The target was the phosphocarrier protein HPr from Psittacicella, with this sequence: MTVSKDLIITAPHGIHMRPATAFAKAAKEFESKVTITAAGETVSAKSPVKIISLNLAKDTAITLTCDGADEEKALETLSALINTLE

The starting antibody Fv, its heavy (HC) and light (LC) chains each numbered sequentially, was: VH: DVQLVESGGGLVQPGGSRKLSCSASGFTFSDYYMHWVRQAPEKGLEWVAYISREGRLKYYADTVKGRFTISRDDPKNTLFLQMTSLRSEDTAMYYCVRDPDTGYKYGLDFWGQGTTLTVSS VL: DIVMTQATSSVPVTPGESVSISCRSSKSLLFLPDITSLYWFLQRPGQSPQLLIYRASNRFSGVPDRFSGSGSGTAFTLTISRLEAEDVGVYYCMQDLDTPFTFGAGTKLELK

Backbone model:
């Protein structure tokens, strides 16, 4: 079973190197596959380079998807984290 | 003129606590990530921690994780480092360092003069 | 942790000569095609470190053009042409690709 949540990027400068690295580091703590979808493109959220490739500016709509044994904990934790990224 | 002025160092016994401060002026403090970097006597540089603009992201070197807390008070233009369970290897000059975090240009572009912490019996 | 290695700890120098300082990283510092997460700092005697080179090859504002950075991937070089007496001090490389951010051990330039 897969879980997802729709979110809006609040980081004033978008998701660049430091916030992308912070998010990917947190996502790697979970067994679940973690992906971010924006504008029809889906990438692994465990790779800072892949996250950056989405060009996530402030106010961009995304879908965070988690799939695995710890999917619900991953979604809860990572969706809270993405709301704090700067 | 950009200024970063660290204070709060001095002599502390092992196991003790200390809070360092860094007073910022000459720039919009809230637009910057801030770092602590330390340098033991006659040694190299060691990154200690950083804090994001709004203070929501904090990261620490493994050598200080669980003992040190970085924080900021943006209305007072002040960065802090709360240190507990101090060890002799924490003896160092502690620098306050600003980081514009523009993503693809420069970071750690301005360093304070430092404040010396000595952890000794 | 990404290990930054500066194999040479000290280099005696004479004003007017050209000097190169090496730095190696334990993994590639390439973040994006034109973004390399490598910095050079100078710490002059009795002073705080100052930024010289960012993103491997870009001089920070106010840094003289006798300083140049080069390299990619895991191997980097800082070159000082026509060295001046004020260029003595300790040179550090640093990476900010991943936390913890890490510095090389430093290379000291000192007058003969």
């Amino acid at each position: 079973m897969t879980v997802s949540k729709d979110l809006i990027i609040t980081a004033p400068h978008g998701i660049h190197m430091r916030p992308a690295t912070a998010f990917a580091k947190a996502a790697k703590e979970f067994e679940s596959k973690v992906t971010i979808t924006a504008a029809g493109e889906t990438v692994s959220a465990k790779s800072p380079v892949k996250i950056i490739s989405l060009n996530l500016a402030k106010d961009t709509a995304i879908t965070l998807t988690c799939d695995g044994a710890d999917e619900e904990k991953a979604l809860e934790t990572l969706s809270a984290l993405i709301n704090t990224l700067e | 003129d950009v200024q970063l002025v660290e204070s709060g160092g001095g002599l502390v016994q092992p196991g003790g606590s200390r809070k360092l401060s860094c007073s910022a002026s000459g720039f919009t403090f809230s637009d910057y990530y801030m770092h602590w970097v330390r340098q033991a006597p006659e040694k190299g540089l060691e990154w200690v921690a950083y804090i994001s603009r709004e203070g929501r992201l904090k990261y620490y070197a493994d050598t200080v994780k669980g003992r040190f807390t970085i924080s900021r008070d943006d209305p007072k233009n002040t960065l802090f480092l709360q240190m507990t369970s101090l060890r002799s290897e924490d003896t160092a000059m502690y620098y306050c360092v600003r980081d514009p975090d523009t993503g693809y240009k420069y970071g750690l572009d301005f360093w304070g003069q430092g404040t010396t912490l000595t952890v000794s019996s | 942790d990404i290990v930054m290695t500066q194999a040479t700890s000290s280099v005696p120098v004479t004003p007017g000569e050209s000097v190169s300082i090496s730095c190696r990283s334990s993994k590639s510092l390439l973040f994006l095609p034109d973004i390399t997460s490598l910095y050079w700092f100078l710490q002059r005697p009795g002073q705080s470190p100052q930024l010289l080179i960012y993103r491997a090859s870009n001089r920070f504002s106010g840094v003289p053009d006798r300083f140049s950075g080069s390299g990619s991937g895991t191997a980097f070089t800082l070159t000082i042409s026509r060295l001046e007496a004020e260029d003595v001090g300790v040179y550090y490389c640093m990476q900010d690709l991943d936390t913890p951010f890490t510095f090389g051990a430093g290379t000291k330039l000192e007058l003969k």

All structures and binding effects described here were predicted by computation, not measured.

The first variant, HC D99S, was predicted to be damaging. In the starting design, this CDR-H3 aspartate formed a salt bridge with R18, on a helix of the target. Serine has no charge to offer the arginine, which probably explains why the variant found no reliable binding pose.

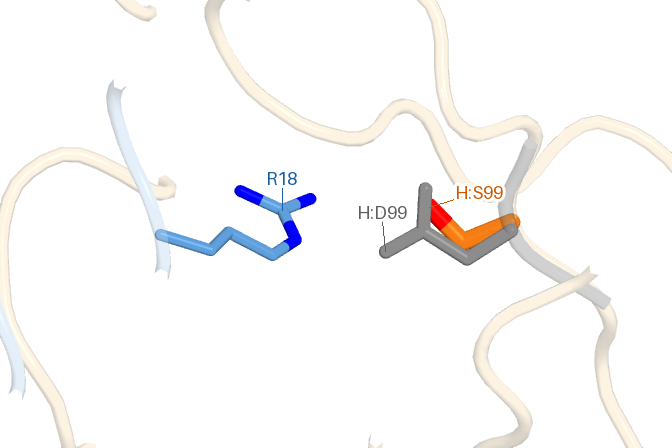
HC D99S overlaid on the earlier design's pose beside target R18, with the old side chain gray, the new one orange and the target blue. These views use one predicted model apiece and draw its polar contacts as dashes; only those that persist from model to model count as bonds in the text.

With HC Y50L, the modelled interaction got weaker. The CDR-H2 tyrosine had only grazed target R18, yet the leucine variant could not be placed with confidence. So faint a contact did not explain the loss.

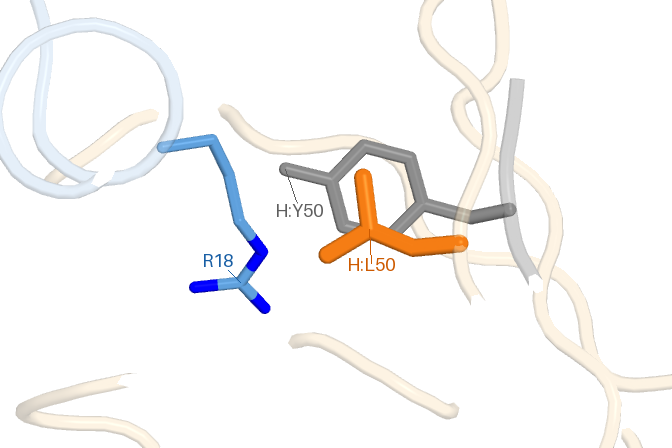
HC Y50L and target R18.

HC S52Q + HC L57Y + LC T99Y was predicted to be damaging. HC S52 had hydrogen-bonded to target E86, HC L57 had rested against target L85, and the backbone of LC T99 had hydrogen-bonded to target K25. The pose became uncertain. All three replacements were larger, so crowding was plausible, but none could be singled out.

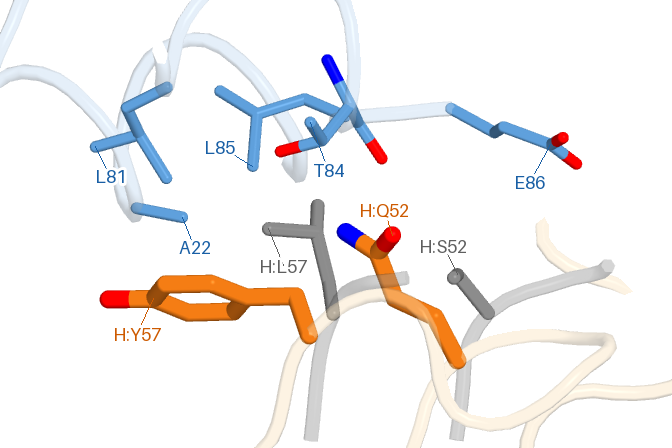
HC L57Y and HC S52Q with target A22, L81, T84, L85 and E86.

LC L32I was predicted to be tolerated. The CDR-L1 leucine had packed against target I52, and isoleucine leaned on nearby V49 instead. One hydrophobic contact apparently stood in for another. The starting design remained the incumbent, the best so far.

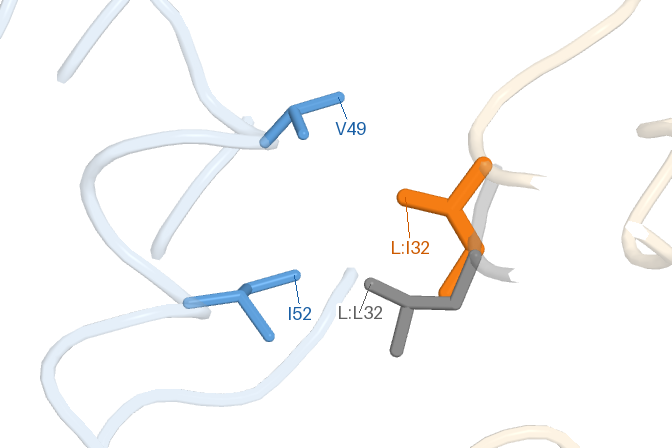
LC L32I with target V49 and I52.

HC Y33Q weakened the modelled interaction. This CDR-H1 tyrosine had lain against target R18, and with glutamine no dependable pose emerged. An aromatic ring offers an arginine a broad, flat surface, which a flexible amide probably could not replace.

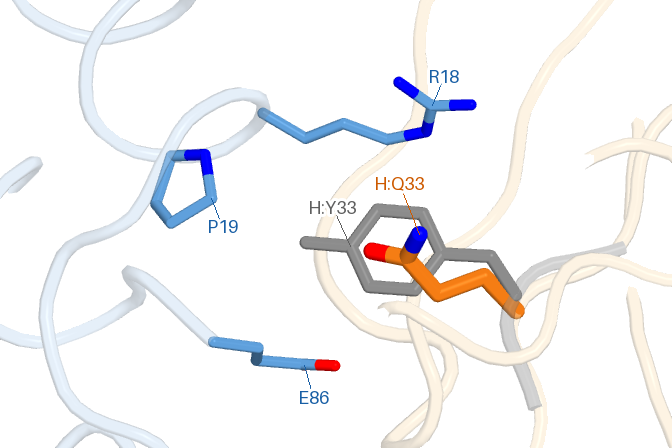
HC Y33Q overlaid on the earlier design's pose, with target R18, P19 and E86.

The combination HC E54S + HC L57V + HC D99H was predicted to be damaging. HC E54 had held target E86 through its backbone despite their like charges, HC L57 had touched target L85, and HC D99 had paired with target R18. No convincing pose remained. Losing the salt bridge was a likely cause, given HC D99S, but the substitutions were not separated.

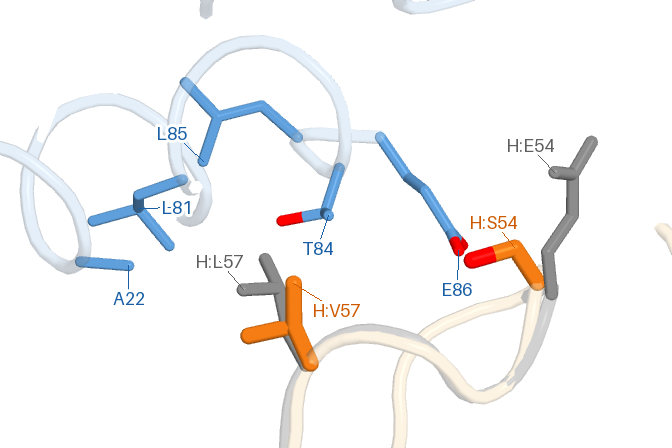
HC L57V and HC E54S overlaid on the earlier design's pose, with target A22, L81, T84, L85 and E86.

For LC T99V, the modelled interaction got weaker and the pose became unreliable. This CDR-L3 threonine had bonded to target K25 through its backbone, which valine also possesses, so the contact did not explain the result. The threonine hydroxyl may have helped shape the loop.

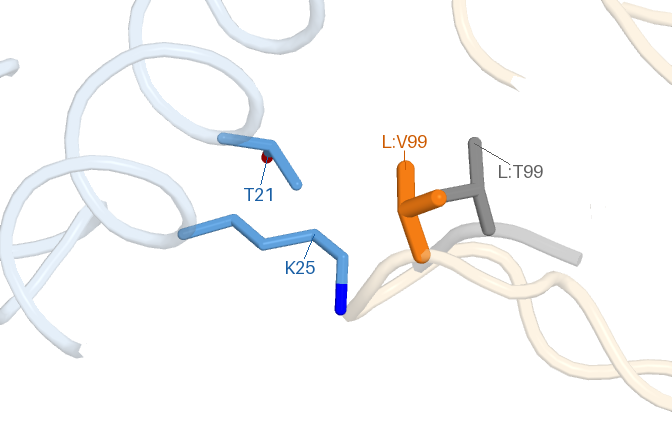
LC T99V with target T21 and K25.

LC L97Y left the modelled interaction essentially unchanged. Leucine and tyrosine alike only brushed target M17 and T21, suggesting a position at the rim. Elsewhere, LC R55 gained packing on target M17, while HC R56 lost a hydrogen bond to the backbone of target T84. The substitution was not kept.

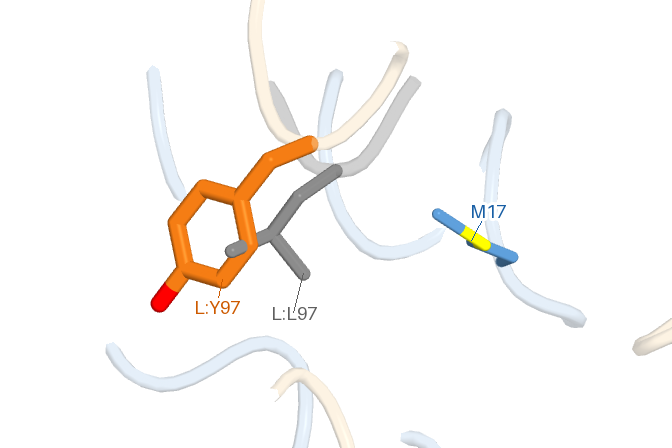
LC L97Y and target M17.

HC L57M was predicted to be highly advantageous. Leucine had packed only on target L85, whereas methionine also reached P19 and E86. Its longer, unbranched side chain presumably fitted better between the target's helix and its C-terminal tail. The backbone of HC G55 gained a hydrogen bond to target E86 as well, although LC K27 came near the like-charged target K28. This variant became the incumbent.

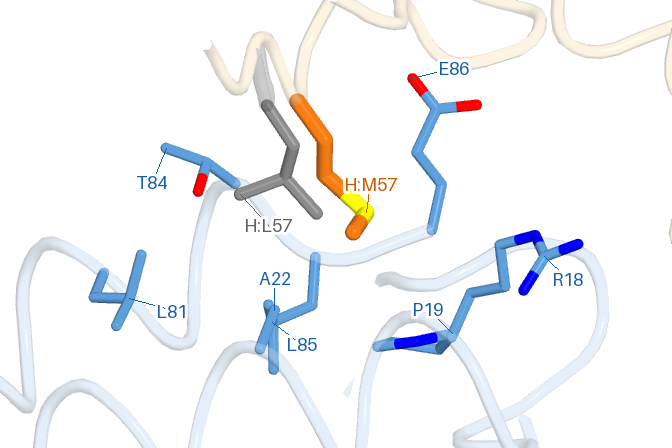
HC L57M with target R18, P19, A22, L81, T84, L85 and E86.

On that background, HC E54S made the modelled interaction weaker. Serine removed the like charge beside target E86, kept the backbone hydrogen bond and added one from its side chain, all of which looked helpful. However, HC G55 and HC R56 lost their backbone bonds to that glutamate, and HC R56 stopped packing on it. The cost to the neighbours may have outweighed the local gain.

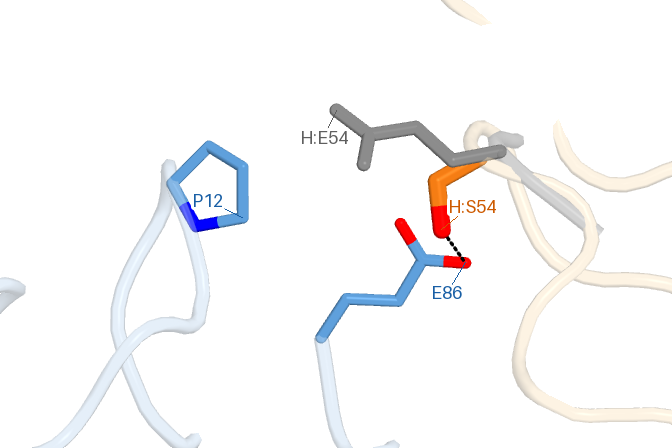
HC E54S with target P12 and E86.

LC F101Y was predicted to be tolerated. The CDR-L3 ring still packed on target R18, and its new hydroxyl hydrogen-bonded to that arginine. LC F31 gained contact with target T21, but LC D96 ceased packing on target R18. The extra bond brought no net predicted benefit, and the incumbent stood.

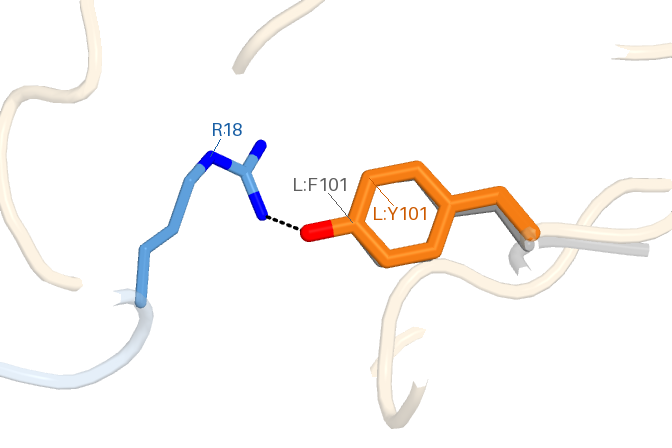
LC F101Y and target R18.

With HC S52G, the modelled interaction got stronger. Serine had hydrogen-bonded to and packed on target E86, which glycine scarcely touched. In exchange, HC Y33 now packed on that glutamate and the backbone of HC M57 bonded to it, while HC E54 lost its packing there. Removing the side chain may have let the target's tail settle into CDR-H2. The new incumbent carried HC S52G + HC L57M.

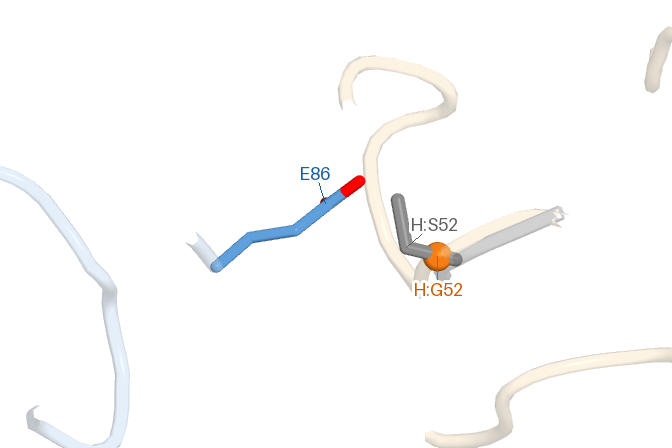
HC S52G and target E86.

HC E54S, retried on this incumbent, was predicted to be damaging. Serine again gained a hydrogen bond to target E86, but gave up the glutamate's packing on target P12. HC R56 lost its hydrogen bond to target T10 and its packing on target E86, and a new salt bridge from HC D101 to target R18 evidently did not compensate. As before, the change seemed to unsettle HC R56.

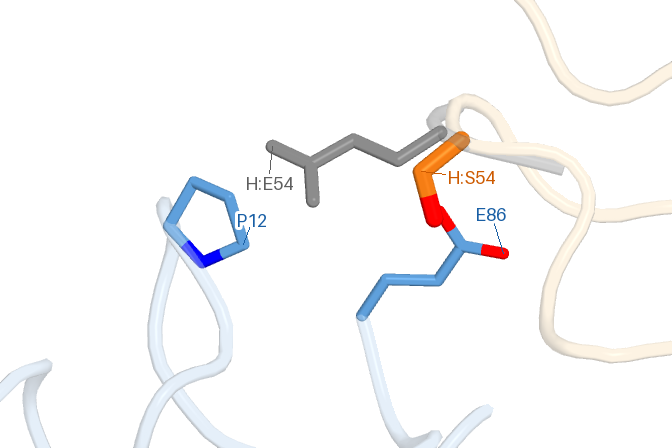
HC E54S with target P12 and E86.

HC R53N + LC F31M + LC L97S was predicted to be tolerated. Asparagine gave up the arginine's packing on target H13 and its backbone bond to target E86. Methionine kept the phenylalanine's contacts with target M17 and P48, but not V49 and I52, and serine only skimmed target T21. New packing of HC Y33 on target H16 and LC L32 on target I52 may have offset these losses. The incumbent did not change.

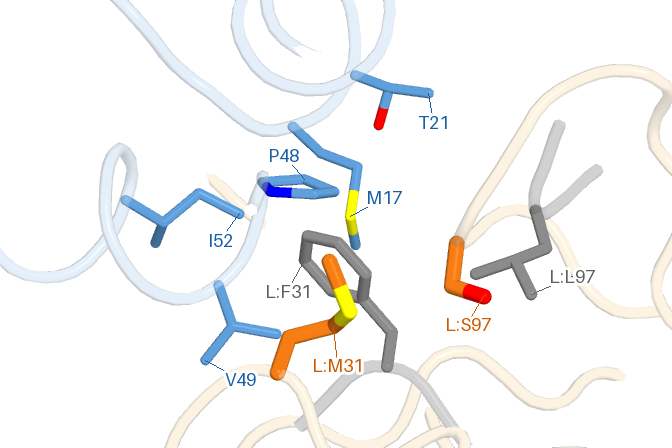
LC F31M and LC L97S with target M17, T21, P48, V49 and I52.

HC R53Y + HC E54S + HC G103R strengthened the modelled interaction. Where HC R53 had packed on target H13, tyrosine spread across P12, H13 and E86 and kept the backbone bond to E86. HC S54 again hydrogen-bonded to that glutamate, and this time HC R56 gained a salt bridge with it. HC R103 only grazed target H16, from a position that had made no steady contact. The tyrosine may have supplied the packing on target P12 that serine gave up, but no variant isolated the source of the gain. All three substitutions joined the incumbent.

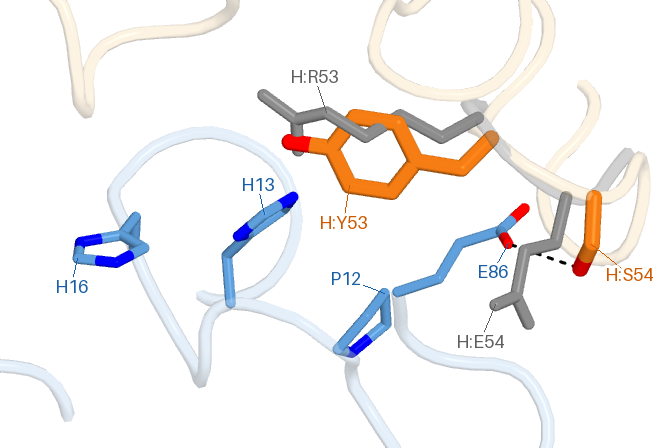
HC R53Y and HC E54S with target P12, H13, H16 and E86.

LC F31L was predicted to be damaging. The CDR-L1 phenylalanine had covered a hydrophobic patch of target M17, P48, V49 and I52, and leucine no longer reached P48. Hydrogen bonds from HC R56 to target T10 and from the LC D96 backbone to target R18 also disappeared. Since the methionine in the earlier tolerated combination had kept that proline contact, reach may have mattered more than aromaticity.

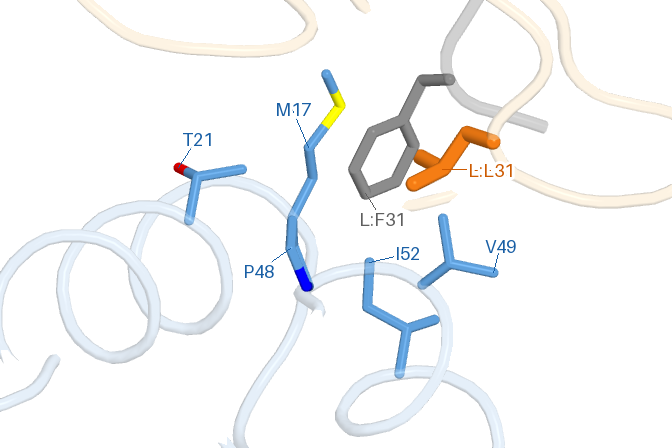
LC F31L with target M17, T21, P48, V49 and I52.

Under HC D99G, the modelled interaction got much weaker. Glycine removed the carboxylate that paired with target R18, and no trustworthy pose was found. Added flexibility in CDR-H3 may have compounded the loss of charge.

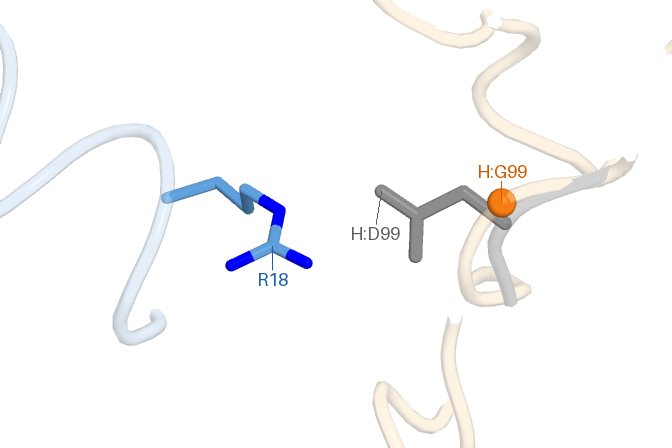
HC D99G overlaid on the earlier design's pose, with target R18.

HC D99S, now made on the incumbent, was predicted to be severely damaging. Once more the partner of target R18 was gone and the pose was uncertain. The accumulated improvements did not make this salt bridge dispensable, and a small polar side chain appeared to be no substitute for the charge.

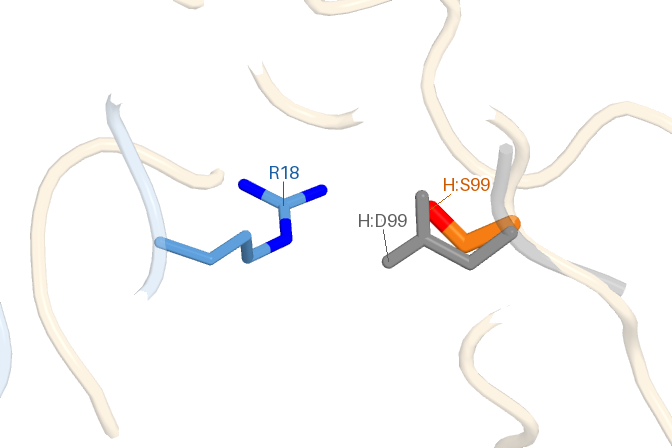
HC D99S overlaid on the earlier design's pose, with target R18.

The best design overall carried HC S52G + HC R53Y + HC E54S + HC L57M + HC G103R, with the light chain unchanged. Its modelled interaction was far stronger than that of the start, and its interface was predicted with confidence.

Its sequence was: VH: DVQLVESGGGLVQPGGSRKLSCSASGFTFSDYYMHWVRQAPEKGLEWVAYIGYSGRMKYYADTVKGRFTISRDDPKNTLFLQMTSLRSEDTAMYYCVRDPDTRYKYGLDFWGQGTTLTVSS VL: DIVMTQATSSVPVTPGESVSISCRSSKSLLFLPDITSLYWFLQRPGQSPQLLIYRASNRFSGVPDRFSGSGSGTAFTLTISRLEAEDVGVYYCMQDLDTPFTFGAGTKLELK

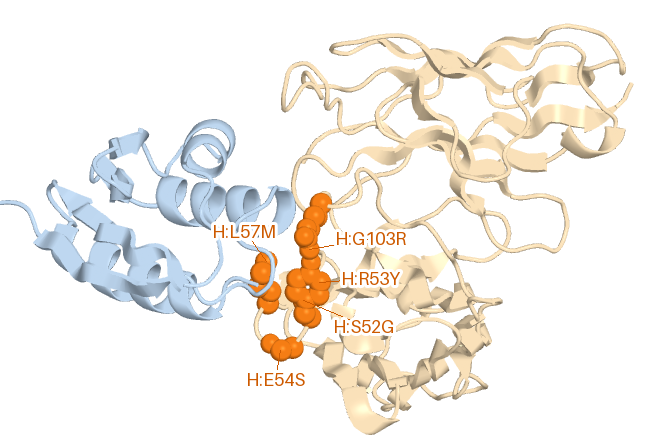
The whole final complex, with the target pale blue, the binder pale orange and the side chains that differ from the start as orange spheres.

Taken together, the predictions favored a binder built around two target residues, R18 and E86. The arginine was met by negative charge from HC D99 and LC D96 and by aromatic rings at HC Y33 and LC F101, the latter also tolerating tyrosine. The glutamate was cradled by backbone hydrogen bonds from HC Y53 through HC M57 and a salt bridge with HC R56. There the predictions preferred glycine at HC 52 and a long, flexible hydrophobic side chain at HC 57, reaching target P19 and L85. Tyrosine at HC 53 and serine at HC 54 were favored only as part of their combination with HC R103.

On the light chain, the predictions favored phenylalanine over leucine at LC 31, on the hydrophobic patch around target M17 and P48, and threonine over valine at LC 99, beside target K25. LC 32 and LC 97 allowed some variation. They argued above all against removing the charge at HC 99, and also against HC Y33Q, HC Y50L and HC E54S on its own. An added hydrogen bond was not enough to improve predicted binding when neighbouring residues lost their hold on the target.